The binder covers a surface of an archaeal ACT domain-containing protein where a helix lies beside the edge of a β-sheet. The binder, a 65-residue minibinder, lays its second strand along that edge and its second helix against the target's helix and adjoining loop. Every structure and every statement about binding here comes from computational prediction, not measurement.

Target sequence: MKTVTIVTEDRVGLLADVSGILGDNRINISSISAEAHGKTSVLNIVTDNPAKAKAVLKKAGYDVSDFEMVVVRLKNKAGELARFTRELAENGVDIRNAYQFPADRGEAVFGFETSNVPKAKKVVASFS

Starting binder: GGPFTVKVKEEDYDEAVLKKEVKRMVKAYKQGEGPIVVQSDFKDIKKNNDVIARLFEEAEEELAQ

Computed backbone of the complex, before any changes:
């Protein structure tokens, strides 16, 4: 089982459309998480056939990544992102794609695509 | 299709080019309200993560104008 990720415009019916495409192609979904940030939606999809899932979703017009996204909410304070990303690096966590989403005043919301999701989640949980 | 992405390639790393790309990304972000997106492919994890953080800091400076 591996995760594929879609980052796309949020819209009504997005999850149903993506799930429908995968179901039509007989691809099992072990889990799916969807998170909306402003006008953008991030879907993390765990599947038993990531290569086929990526291919069919790309054909349908979606931008698809082989990496699961980990979301972190940081204080909107100078140097907080640099401190967080250095802690990721110290724990051997690479960043393949990084996203900054619109967020409430005083907060900054980031998404990170990485090959080491368990370690990234531990860093997020311990980050203060 | 997605929001405008600044792509950093280790082979072609050029700070002046990347600063211009950040300005274009911020302009598109203000018009589309999508996320600011940075992609980087440095093999050294510390350098890769530092480059990403630096580009987001530059984007925040552009947004503050």
């Amino acid at each position: 089982m591996k995760t594929v990720t879609i980052v796309t415009e949020d819209r009504v019916g997005l999850l149903a459309d993506v799930s429908g495409i995968l179901g039509d192609n007989r691809i099992n979904i072990s889990s799916i998480s969807a998170e909306a940030h402003g006008k953008t939606s991030v879907l993390n999809i765990v599947t038993d056939n990531p290569a086929k899932a990526k291919a069919v979703l790309k054909k349908a017009g979606y931008d698809v990544s082989d990496f699961e996204m980990v979301v972190v909410r940081l204080k909107n304070k100078a140097g907080e992102l640099a401190r967080f990303t250095r802690e990721l690096a110290e724990n051997g966590v690479d960043i393949r794609n990084a996203y900054q989403f619109p967020a409430d005043r005083g907060e900054a919301v980031f998404g990170f695509e990485t090959s080491n999701v368990p370690k990234a989640k531990k860093v997020v949980a311990s980050f203060s | 299709g997605g929001p405008f992405t600044v792509k950093v390639k280790e082979e072609d790393y050029d700070e002046a080019v990347l600063k211009k790309e950040v300005k274009r990304m911020v302009k598109a972000y203000k018009q589309g309200e999508g996320p600011i997106v940075v992609q980087s492919d440095f093999k050294d994890i510390k350098k890769n993560n530092d480059v990403i953080a630096r580009l987001f800091e530059e984007a925040e400076e552009e947004l503050a104008q």

Each step makes substitutions in the running best, initially the starting binder, and is compared with it.

The first step, Lys46Glu, reverses the charge of a second-helix residue that rests on the target's Ala89. The variant is predicted to bind more weakly and is dropped. It has no reliable docked pose, so its contacts cannot be read, though a charge interaction within the binder may have been disturbed.

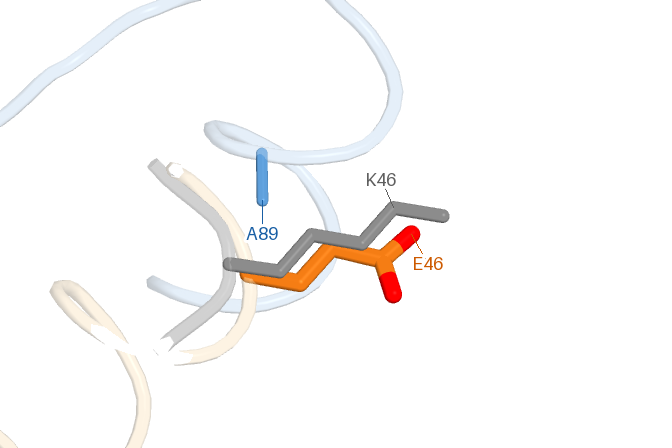
Lys46Glu beside the target's Ala89, with the old side chain gray, the new one orange and target residues blue. These views use one predicted model apiece and draw its polar contacts as dashes; only those that persist from model to model count as bonds in the text.

Ile52Val shortens a side chain of the same helix that lies against the target's Ile95. Predicted binding is essentially unchanged, and the running best stands. Valine still reaches Ile95, and although the binder's Lys46 and Glu60 lose contacts, the smaller hydrophobic group appears sufficient.

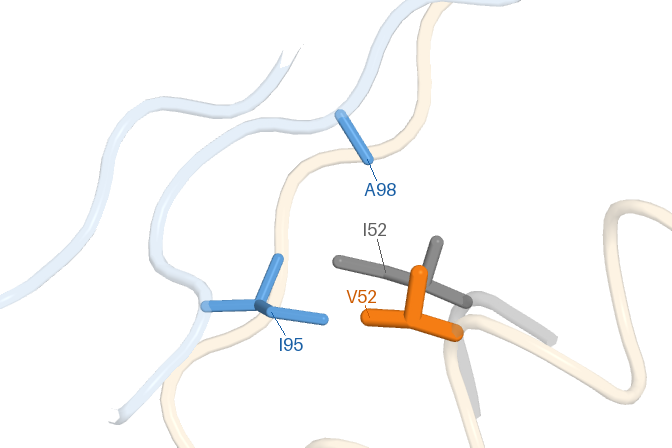
Ile52Val with the target's Ile95 and Ala98.

Glu33Asp alters a loop residue with no stable target contact. It is expected neither to help nor to hurt, and is not kept. Aspartate preserves the charge and also stays clear of the target. Some contacts lapse elsewhere, including the salt bridge from the binder's Asp50 to the target's Arg86, which may therefore be dispensable.

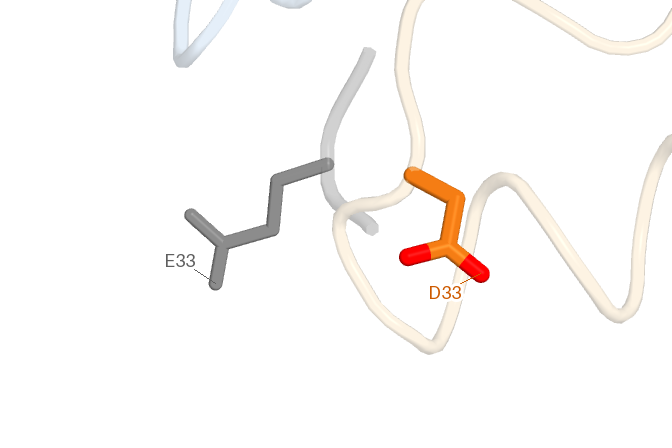
Glu33Asp, with the old binder laid onto the new pose and no target residue close enough to draw.

Val26Ala trims a first-helix residue that likewise lies off the interface. This design is predicted to bind more tightly and becomes the running best. Alanine gains no contact, and the binder's Glu60 loses its hydrogen bond to the target's Gln100, so the contacts do not explain the gain. Alanine's greater preference for helices may contribute.

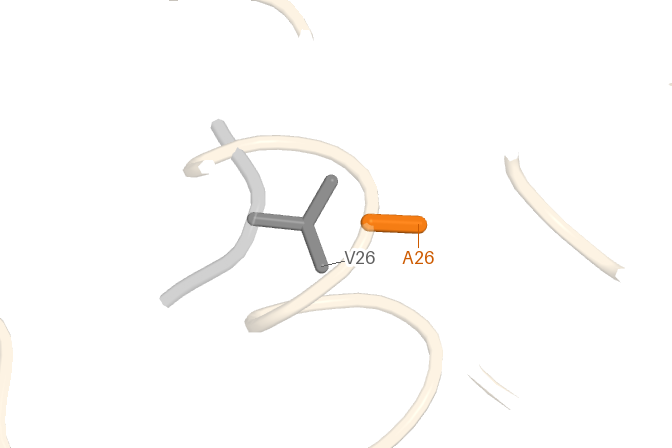
Val26Ala, with no target residue near enough to show.

Ala53Met enlarges a residue nestled against Leu81, Ala82 and Thr85 of the target's helix. The substitution is expected to hurt and is discarded. Methionine meets the same residues, suggesting that it adds bulk where the helices already fit closely.

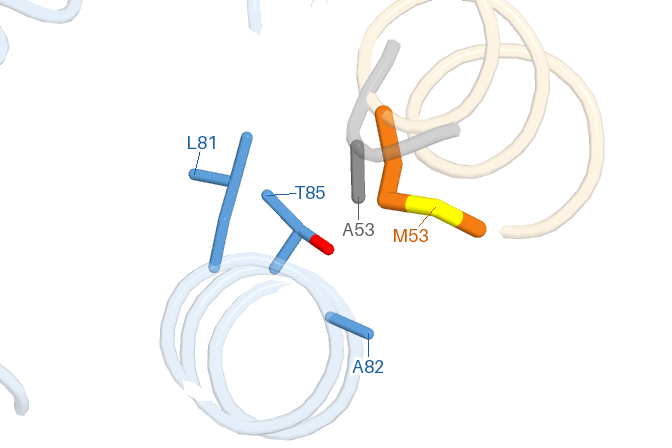
Ala53Met against the target's Leu81, Ala82 and Thr85.

Ile36Tyr falls in the binder's second strand, at a residue whose backbone hydrogen-bonds to that of the target's Gln100. Weaker binding is predicted, so isoleucine stays. The backbone bond survives, and the binder's Glu57 gains contact with the target's Gly79. The cost may lie in how the ring fits the binder's own fold.

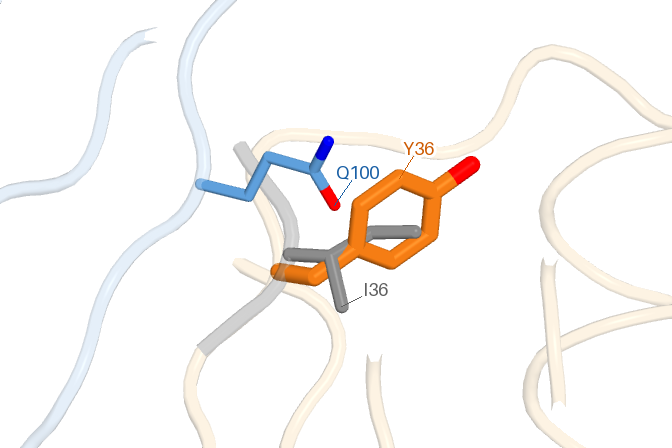
Ile36Tyr next to the target's Gln100.

Ile36Val+Phe56His changes that strand residue together with a phenylalanine that sits against the target's Leu81, Ala98, Gln100 and Phe110. The pair is predicted to bind much more weakly and is set aside. No dependable pose emerges. A polar histidine plausibly suits this largely hydrophobic patch poorly, but the two effects cannot be separated.

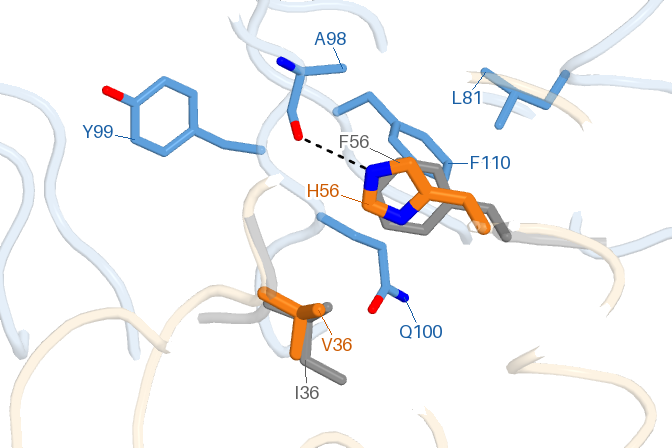
Ile36Val+Phe56His with the target's Leu81, Ala98, Tyr99, Gln100 and Phe110.

Lys46Ile replaces a lysine that now only grazes the target's Ala89. It is expected to hurt greatly, and the running best is unchanged. The complex cannot be placed with confidence. Since glutamate also fares poorly here, lysine's positive charge or its compatibility with a helix may matter more than its slight contact.

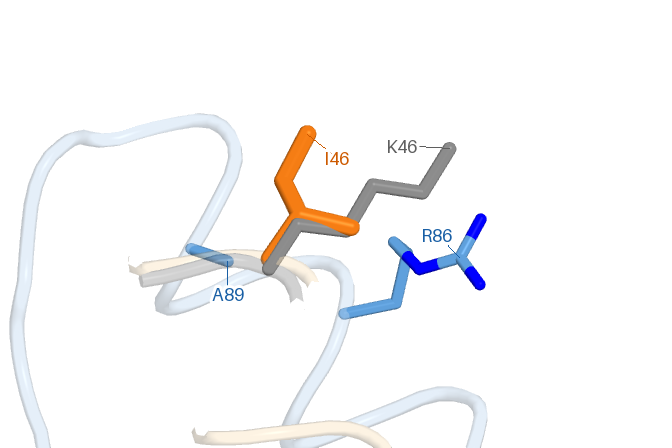
Lys46Ile near the target's Arg86 and Ala89.

Ile45Leu swaps in an isomer where the binder touches the target's Ala89, Gly92 and Asp94. The result is predicted to bind more weakly and is not retained. Leucine keeps Gly92 and Asp94 but loses Ala89, and the binder's Asn49 loses its hydrogen bond to the backbone of the target's Val93. The position of the branch seems to matter at this junction of helix and loop.

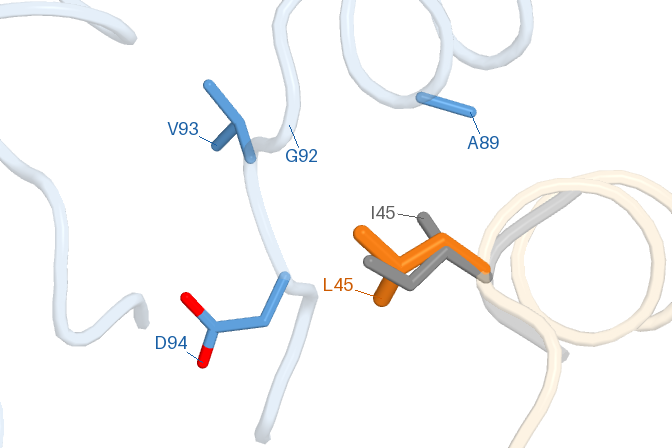
Ile45Leu among the target's Ala89, Gly92, Val93 and Asp94.

Glu57Lys+Glu60Met removes two acidic groups from the second helix. Glu57 lies against the target's Leu81 and hydrogen-bonds to the backbone of Leu81 and Ala82, whereas Glu60 only brushes the target's Asn76 and Gln100. Much weaker binding is predicted, and both substitutions are dropped. There is no trustworthy pose. Backbone NH groups at the start of a helix favor a carboxylate over lysine, which could explain the loss, although neither change is isolated.

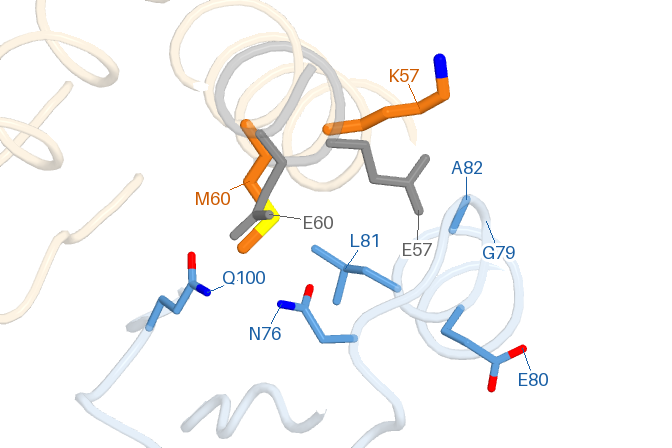
Glu57Lys+Glu60Met with the target's Asn76, Gly79, Glu80, Leu81, Ala82 and Gln100.

Tyr29Lys replaces a first-helix residue that both leans on and hydrogen-bonds to the target's Gln100. On this background it is expected to hurt, and tyrosine remains. Lysine keeps a hydrogen bond to Gln100 but not the packing, which probably goes uncompensated in this design.

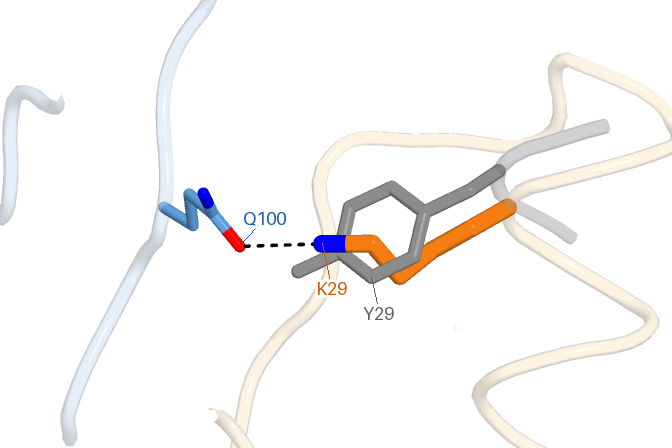
Tyr29Lys beside the target's Gln100.

Ile52Glu puts a charge on the residue that covers the target's Ile95. The variant is predicted to bind more weakly and is not adopted. Glutamate still touches Ile95, but partly burying a carboxylate is likely to be costly. Valine's earlier tolerance suggests that nonpolar character counts for more than exact size.

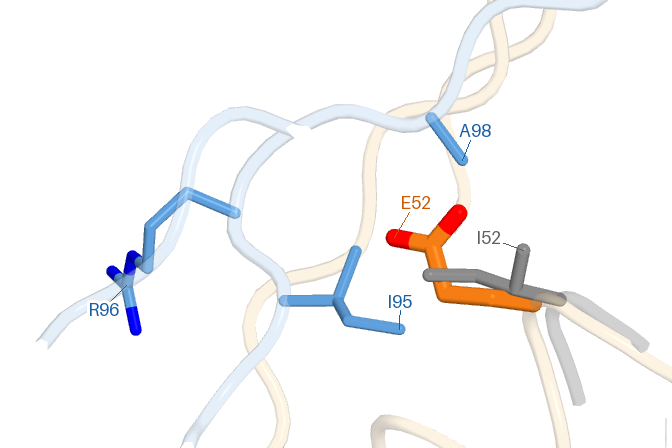
Ile52Glu with the target's Ile95, Arg96 and Ala98.

Gln39Lys changes a strand residue that lies along the target's Asn97 and hydrogen-bonds to it. Tighter binding is predicted, and Lys39 joins Ala26 in the running best. Lysine retains the packing without the hydrogen bond, so that bond appears unnecessary. No new contact accounts for the improvement.

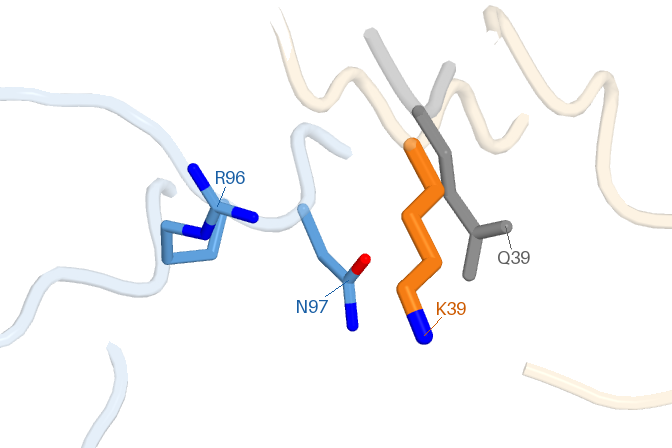
Gln39Lys near the target's Arg96 and Asn97.

Val37Met lengthens a side chain in the same strand that rests on the target's Tyr99. It is expected to hurt severely and is discarded. Methionine still contacts Tyr99, so the loss may reflect a flexible chain replacing a compact, β-branched one that favors strand geometry.

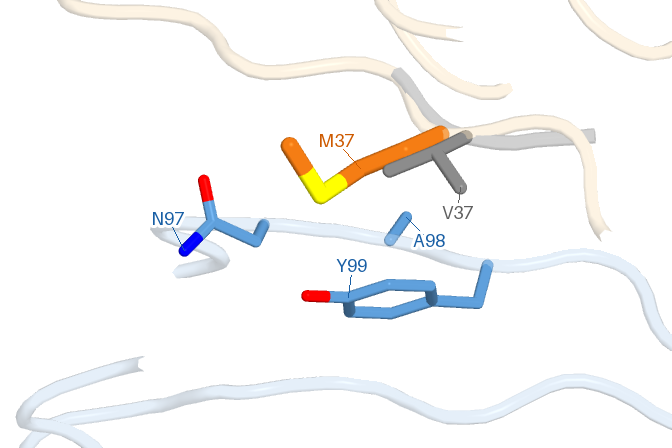
Val37Met with the target's Asn97, Ala98 and Tyr99.

Lys46Glu+Glu60Ala alters two marginal contacts, those of Lys46 with the target's Ala89 and of Glu60 with its Asn76 and Gln100. The combination is predicted to bind far more weakly and is not kept. Glu46 lies against Ala89, while Ala60 has no steady partner. The binder's Tyr29 and Glu57 rearrange their contacts, its Phe56 leaves the target's Tyr99, and its Ser40 loses backbone pairing with the target's Arg96. The result fits the earlier preference for Lys46, though Ala60 may contribute.

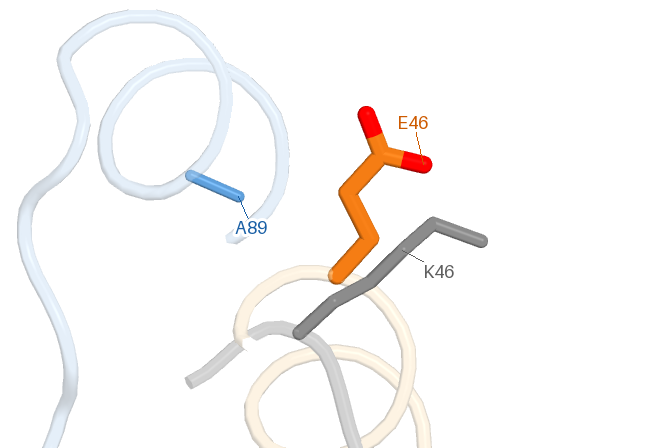
Lys46Glu beside the target's Ala89.

Phe56Gln removes the ring that now contacts the target's Leu81, Ala98, Tyr99, Gln100 and Phe110. Far weaker binding is predicted, so phenylalanine stays. No reliable pose is found. This single substitution supports the inference from the histidine variant that the patch needs a large nonpolar side chain.

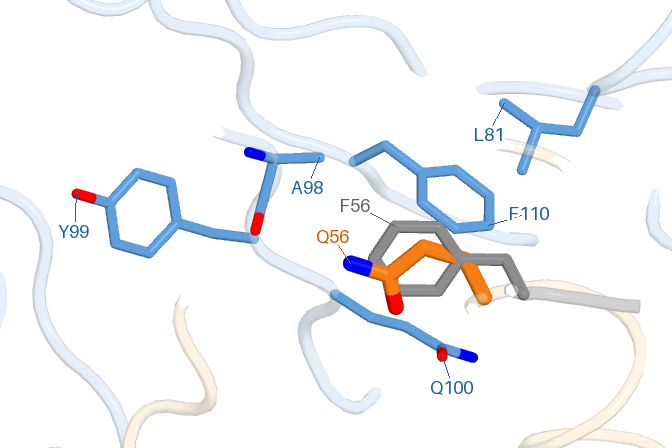
Phe56Gln with the target's Leu81, Ala98, Tyr99, Gln100 and Phe110.

Gly2Val adds a side chain near the binder's N-terminus, which only skims the target's Asp63. The change is expected to hurt and is dropped. Valine makes no stable contact. The binder's Tyr29 shifts its hydrogen bond from the target's Phe101 backbone to Gln100, and its Glu57 engages the target's Leu81, but neither clearly explains the loss.

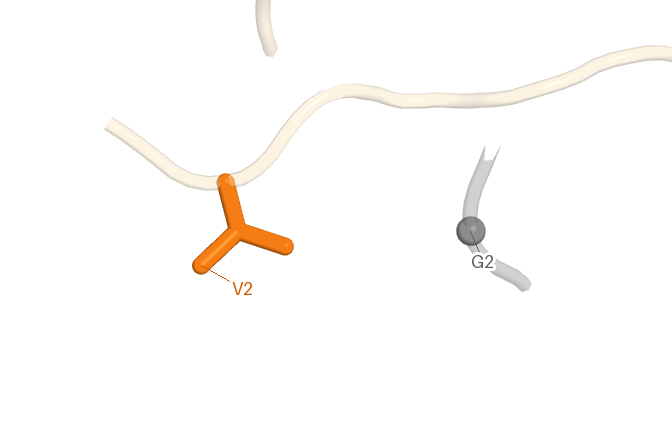
Gly2Val, with the old binder laid onto the new pose and no target residue within drawing range.

Tyr29Lys+Gly34Ser changes a tyrosine that now touches the target's Phe101 and Pro102 and hydrogen-bonds to the Phe101 backbone, along with a loop glycine that has no steady contact. The pair is predicted to bind more tightly and becomes the running best. Lys29 hydrogen-bonds to the target's Gln100, and Ser34 takes up contact with Pro102. The binder's Pro35 reaches the target's Tyr99 and its Glu57 bonds to the backbone of the target's Gly79 and Leu81, although Ser40 loses its pairing with the target's Arg96. Serine may compensate for the missing ring, but it is never tested alone, and Lys39 has also arrived since Tyr29Lys was first tried.

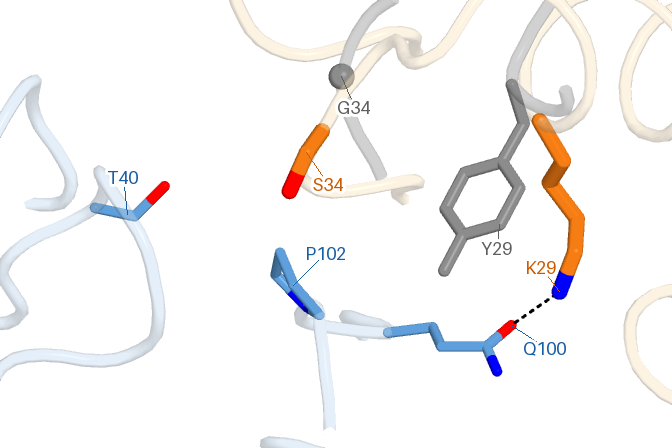
Tyr29Lys+Gly34Ser with the target's Thr40, Gln100 and Pro102, the old binder laid onto the new pose.

Lys29Ser shortens the side chain that hydrogen-bonds to the target's Gln100. It is expected to hurt greatly, and lysine is retained. Ser29 makes no stable contact. The binder's Ser40 regains its pairing, but its Ser34, Pro35 and Glu57 lose contact with the target's Pro102, Tyr99 and Gly79, respectively. Position 29 apparently needs enough length to reach the target, which both tyrosine and lysine have.

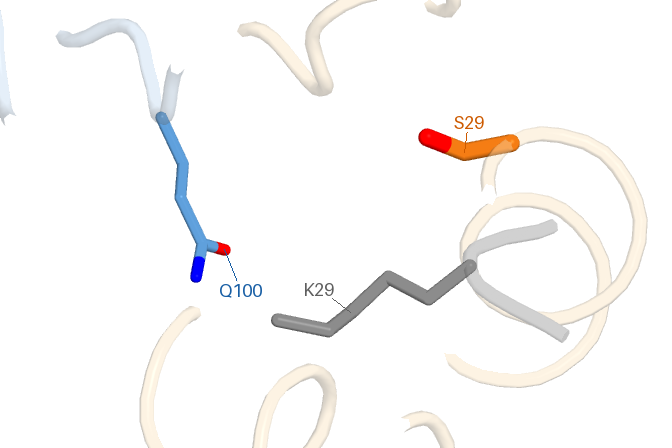
Lys29Ser beside the target's Gln100.

The best design overall carries Val26Ala+Tyr29Lys+Gly34Ser+Gln39Lys. It is predicted to bind much more tightly than the starting binder, with a confidently modelled interface.

Final binder: GGPFTVKVKEEDYDEAVLKKEVKRMAKAKKQGESPIVVKSDFKDIKKNNDVIARLFEEAEEELAQ

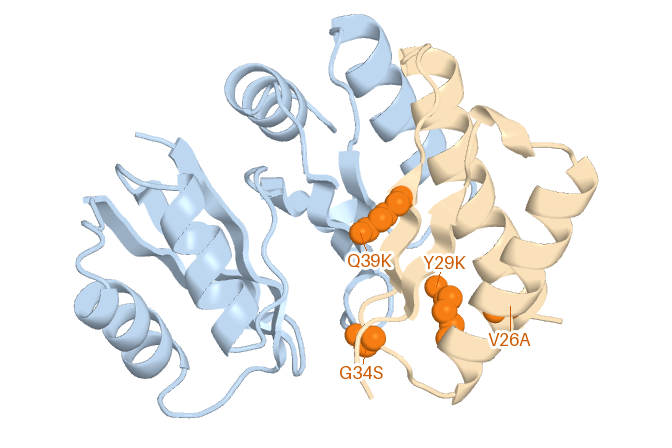
The whole final complex, with the target pale blue, the binder pale orange and the side chains that differ from the start as orange spheres.

Against this target, the predictions favor a binder strand whose Ile36 and Val38 pair through their backbones with the target's Gln100 and Ala98, with a compact Val37 on its Tyr99 and Lys39 along its Asn97. Beside the strand, they favor Lys29 reaching the target's Gln100 in combination with Ser34 on its Pro102, and Ala26 away from the interface.

On the binder's second helix, they favor an aromatic Phe56 on the patch around the target's Leu81 and Phe110, a small Ala53 against its helix, isoleucine or valine at position 52 over its Ile95, and Ile45 and Lys46 by its Ala89. Asn48, Asn49 and Glu57 of the binder supply hydrogen bonds to the target backbone in the model, although their individual contributions are untested. The predictions disfavor polar replacements at positions 52 and 56, added bulk at 2, 36, 37 and 53, leucine at 45, a short side chain at 29, and the loss of Lys46 or of the Glu57 and Glu60 pair.